Side-chain replacements in a nanobody against a DUF2442 protein

The target is a DUF2442 domain-containing protein from Bacteroidota: MVDSHQISEIKFEEDKMIILLDDRELKVNLKEVSPKLLLASDVERALYKISPSGYGIHWPLIDEDLSIKGFILKENDPNK

The starting nanobody, numbered sequentially along its chain: EVQLVESGGGLVQPGGSLTLSCAASGSIFGIWVMAWYRQAPGKKRELVAGILDDGTAEYADSVKGRFTISRDNAKNSVYLQMNSLRAEDTAVYYCAVVLVSDLEKLHWGQGTLVTVSS

Predicted structure:
Amino acid sequence: MVDSHQISEIKFEEDKMIILLDDRELKVNLKEVSPKLLLASDVERALYKISPSGYGIHWPLIDEDLSIKGFILKENDPNK
Amino acid sequence: EVQLVESGGGLVQPGGSLTLSCAASGSIFGIWVMAWYRQAPGKKRELVAGILDDGTAEYADSVKGRFTISRDNAKNSVYLQMNSLRAEDTAVYYCAVVLVSDLEKLHWGQGTLVTVSS
Repeated sequence: MVDSHQISEIKFEEDKMIILLDDRELKVNLKEVSPKLLLASDVERALYKISPSGYGIHWPLIDEDLSIKGFILKENDPNK
Repeated sequence: EVQLVESGGGLVQPGGSLTLSCAASGSIFGIWVMAWYRQAPGKKRELVAGILDDGTAEYADSVKGRFTISRDNAKNSVYLQMNSLRAEDTAVYYCAVVLVSDLEKLHWGQGTLVTVSS
């Protein structure tokens, strides 16, 4: 089990996804990471499950699966 | 191998109510999400409501407060209670599911017609 950054909430504002973790907030530009989520309806975006590891998010109605590990690594990288 | 059978559509007056039902049968280990879509003449199919296996439900803004989705996991069935129906709700309504055995595939029913007309 890797170090846990537990997801507490996922919100959407226009073309951004905001992921609230227990130790930080991640803001992700959907244009860059998920055309499926960018084009999805509010219902499609709201119906998701978190994987047992705590790092995966799956949206069943649009078949999208994202890992927050990459987003955390980008936040830790000063050259992002 | 998985079949979805919708029922409950029909002709109803504005302000009326209908309950749609959909039963899934076949080789089913479990159903992750069940949803209702609709397609009005000349329009794109749109998601109306969805419900996860834990009961979490979400609705399109156009139907919030008027429609209620529910599911019975023991019967592999999903329901849509439609109240305060309007002419704009006229559409073919489709049941759709994602099975836990194949998370990448959305299975569709044949559809049931709802007509709201005075």

Every structure and effect described here comes from computational prediction, and none is measured.

What does E58L+V98L do to the binding strength of the starting design, our first template? Prediction: binding strength falls sharply. In the template, the binder's E58 in CDR2 rests against target V43, A46 and L47, while V98 in CDR3 meets target P60. The new design cannot be placed reliably on the target, and the loss cannot be assigned to either replacement alone. Neither is kept.

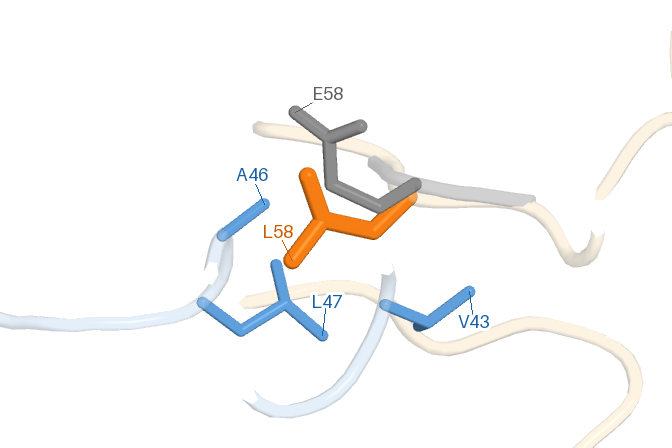
E58L laid onto the template's pose, with the old side chain gray, the new one orange, and target V43, A46 and L47 blue. Throughout, dashed lines are the polar contacts of just the one model drawn; the text follows the consensus of the predictions, so the two can differ.

Is it true that V33L would impair recognition of the target? Prediction: true, recognition is severely impaired. V33 in CDR1 sits against P60 and L61 of a target loop, and with leucine no dependable binding arrangement emerges. Leucine is also hydrophobic but reaches farther, which suggests a snug site with little spare room. Valine stays.

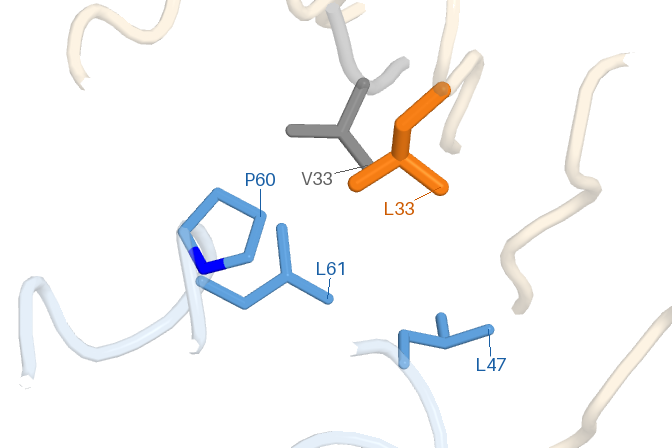
V33L beside target L47, P60 and L61.

Should W32D be considered a gain-of-binding variant? Prediction: yes, it gains binding. The CDR1 tryptophan lies against target K49, H58 and P60. Aspartate gives up H58, keeps P60 and forms a salt bridge with K49, which the binder's L52 now touches too. The charge pair may help, but so may simply removing a bulky ring. This design becomes the template.

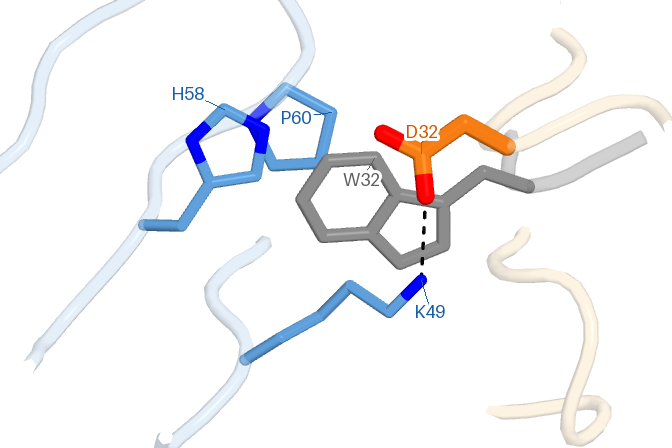
W32D with target K49, H58 and P60.

In which direction does V33W+L103K push binding? Prediction: steeply downward. Beforehand, V33 fits against target P60 and L61, and L103 in CDR3 only grazes target H58 and D63. Afterward, the binder's position is uncertain. Crowding at position 33 would agree with the leucine result, although the lysine may contribute as well. The template is unchanged.

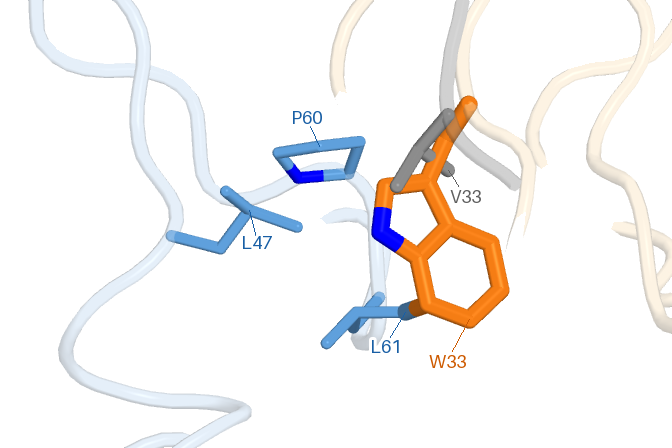
V33W near target L47, P60 and L61.

Could E58L+L103K give the binder a tighter hold on the target? Prediction: no, a much looser hold. The template's E58 leans on target A46 and L47, with L103 at the fringe of the interface, whereas this design yields no trustworthy complex. Both replacements have appeared in other unfavorable pairs, so their effects remain entangled. We set them aside.

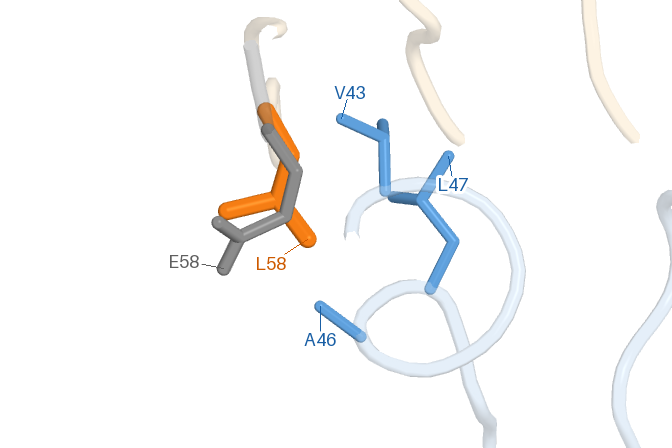
E58L alongside target V43, A46 and L47.

How does L103Y affect binding strength? Prediction: it is essentially unaffected. Leucine brushes target H58 and D63, and tyrosine brushes target P60 and D63. Neither engages closely, which may be why the aromatic ring makes so little difference. The template retains leucine.

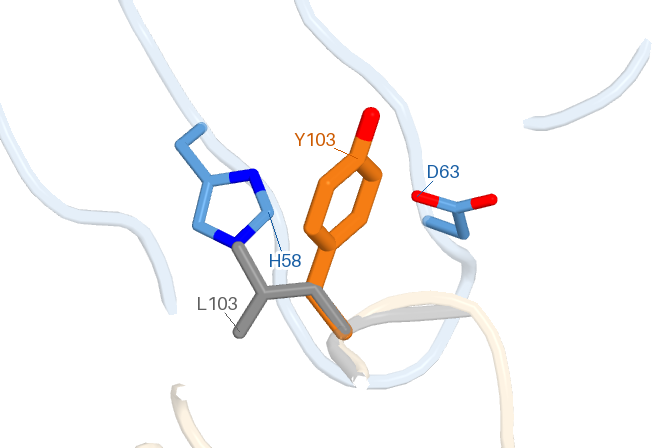
L103Y with target H58 and D63.

Would D32L impair recognition of the target? Prediction: no, recognition improves. The aspartate's salt bridge to target K49 disappears, and leucine settles against both K49 and P60. Lysine has a long hydrocarbon stem beneath its charge, and together with proline it plausibly offers a good surface for a medium-sized nonpolar side chain. A salt bridge, then, is not always the best use of a neighboring lysine. L32 enters the template.

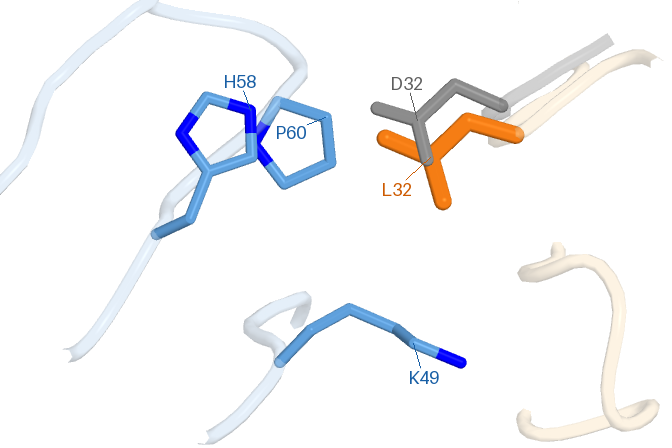
D32L beside target K49, H58 and P60.

Does L32V+D53G count as a gain-of-binding variant? Prediction: no, it loses a great deal of binding. In the template, L32 contacts target K49 and P60, and D53 in CDR2 forms a salt bridge with that same lysine. With both shortened, the binder finds no convincing placement. The lost charge, the flexibility of glycine and the smaller side chain at 32 are all possible causes that this pair alone cannot separate. The template stands.

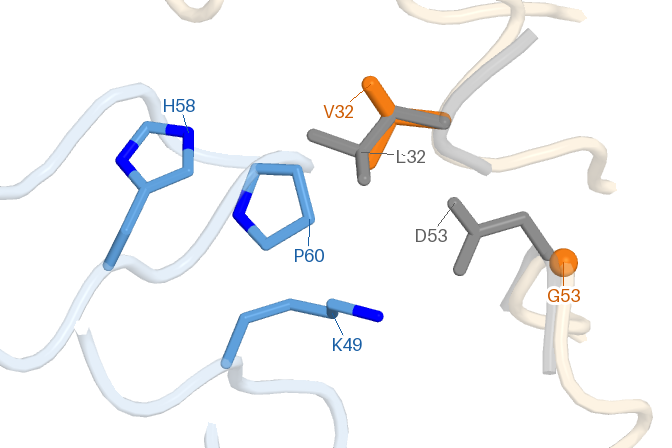
L32V+D53G laid onto the template's pose, with target K49, H58 and P60.

Which way does D53T move binding? Prediction: far downward. Aspartate pairs with the positive charge of target K49, while the neutral threonine makes no lasting contact with the target. Because this replacement comes alone, it points to that salt bridge as an important support for the interface. D53 stays.

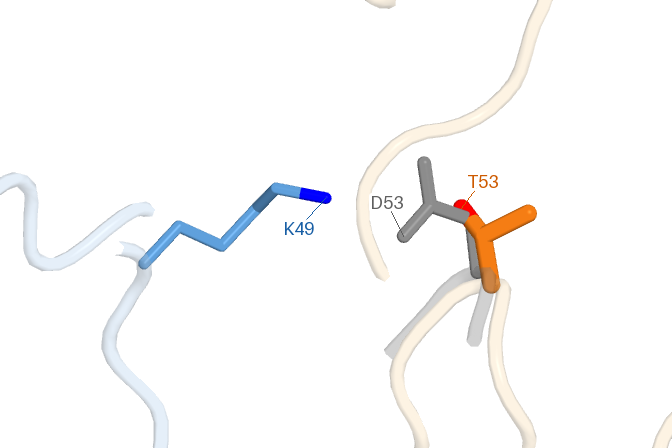
D53T with target K49.

Could L32V alone tighten the binder's hold? Prediction: no, the hold stays similar. Valine keeps the contact with target P60 but no longer reaches K49, apparently at little cost. This suggests that D53G accounts for most of the loss in the earlier pair. The template keeps leucine.

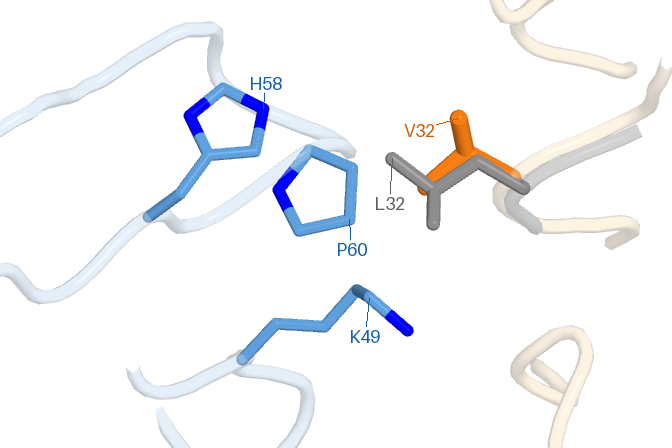
L32V near target K49, H58 and P60.

What is the impact of Y59M+V100Y on binding strength? Prediction: binding strength increases. Position 59 in CDR2 only skims target V43, whether as tyrosine or methionine. In CDR3, V100 has no consistent target contact, while Y100 lightly touches target K49. The binder's unchanged D54 also gains a salt bridge to K49. That added charge pair may explain the gain, but neither replacement can take the credit alone. Both pass into the template.

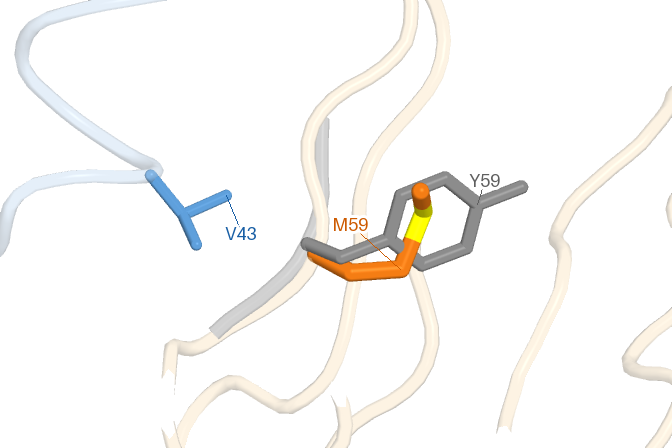
Y59M beside target V43.

Is it true that M59L would weaken recognition? Prediction: not true, recognition stays steady. Leucine, like methionine, makes only glancing contact with target V43, so the exchange of one nonpolar side chain for another seems to matter little here. We continue with methionine.

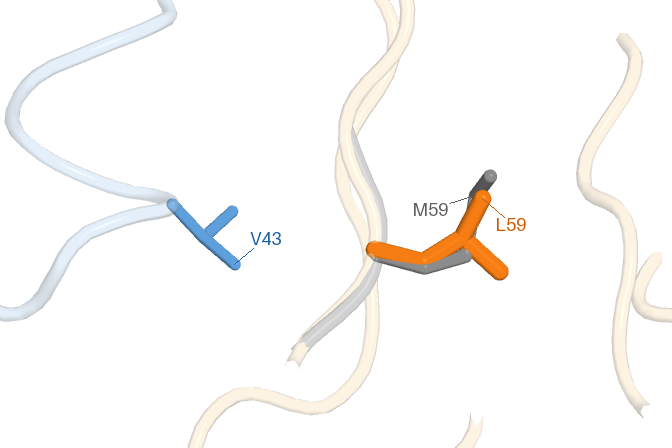
M59L with target V43.

Should E58I be considered a gain-of-binding variant? Prediction: no, it loses binding heavily. Glutamate lies along V43 and A46 of a target helix and the adjoining target L47, but with isoleucine no reliable complex forms. Nonpolar neighbors evidently do not guarantee that a nonpolar replacement fits. Perhaps the site needs a flexible, unbranched stem with a polar tip, which would also fit the losses in both designs carrying E58L. Glutamate remains.

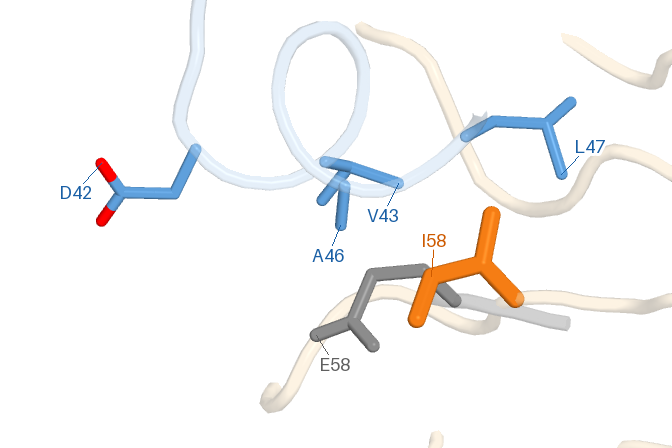
E58I among target D42, V43, A46 and L47.

In which direction does D53W push binding? Prediction: downward. Despite its size, tryptophan establishes no stable target contact. The salt bridge from position 53 to target K49 is lost, and so is the one from the binder's D54. As with threonine, removing the acid seems to cost an interaction that the new side chain cannot replace. The template holds on to D53.

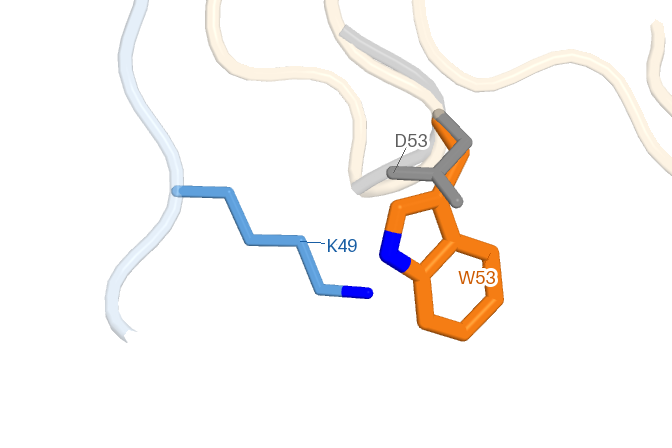
D53W near target K49.

Could E58K+L103P give the binder a firmer grip? Prediction: no, the grip stays about the same. Lysine covers target V43, A46 and L47 just as glutamate does. Proline at 103 remains peripheral, adding a faint touch on target P60 to those on H58 and D63. Since the charge at binder position 58 can be reversed, at least in this pairing, shape and polarity probably matter more there than the sign of the charge. Neither replacement is adopted.

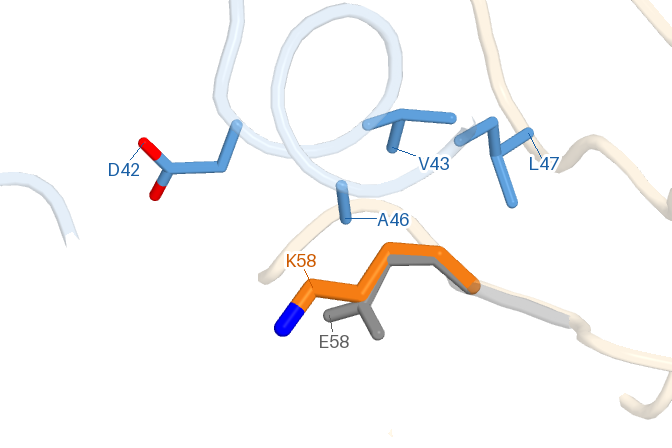
E58K with target D42, V43, A46 and L47.

What does L52W do to binding strength? Prediction: binding strength drops greatly. The CDR2 leucine makes a hydrophobic contact with target L47, and the tryptophan design has no well-defined position on the target. The large ring may not fit, though there are no new contacts to confirm this. Leucine is retained.

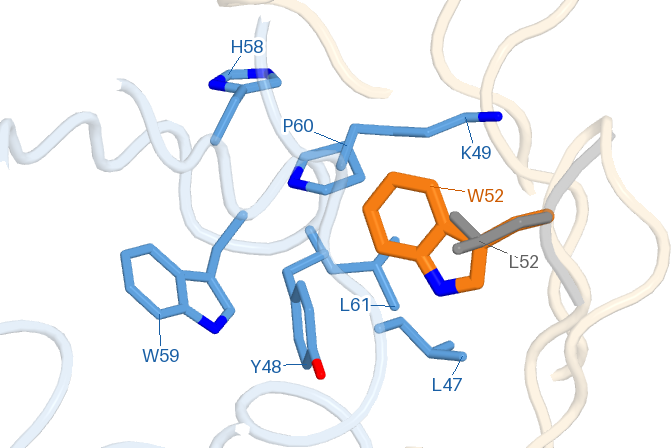
L52W laid onto the template's pose, with target L47, Y48, K49, H58, W59, P60 and L61.

The best design overall carries W32L+Y59M+V100Y, has a confidently modelled interface, and is predicted to bind far better than the start: EVQLVESGGGLVQPGGSLTLSCAASGSIFGILVMAWYRQAPGKKRELVAGILDDGTAEMADSVKGRFTISRDNAKNSVYLQMNSLRAEDTAVYYCAVVLYSDLEKLHWGQGTLVTVSS

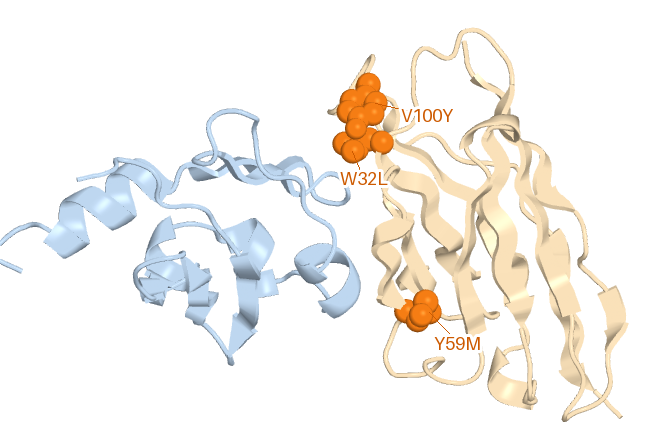
The whole final complex, with the target pale blue, the binder pale orange, and side chains that differ from the start as orange spheres.

What, then, does this target want from a binder? The predictions favor compact nonpolar side chains against target P60 and L61, supplied by the binder's L32, V33, A35 and V98. Position 32 does best with leucine or valine, and position 33 with valine. The binder's L52 meets target L47, while its own framework L47, which is never varied, covers target V43, E44 and L61.

Beside this hydrophobic patch, the predictions favor acidic partners for target K49, with aspartate at binder position 53 joined by D54. Binder position 58 appears to need a long, flexible side chain with a charged tip against the target helix, while positions 59 and 103 touch lightly and tolerate some variety. The changes to avoid are added bulk at 33 or 52, a branched hydrophobic residue at 58, and loss of the acid at 53.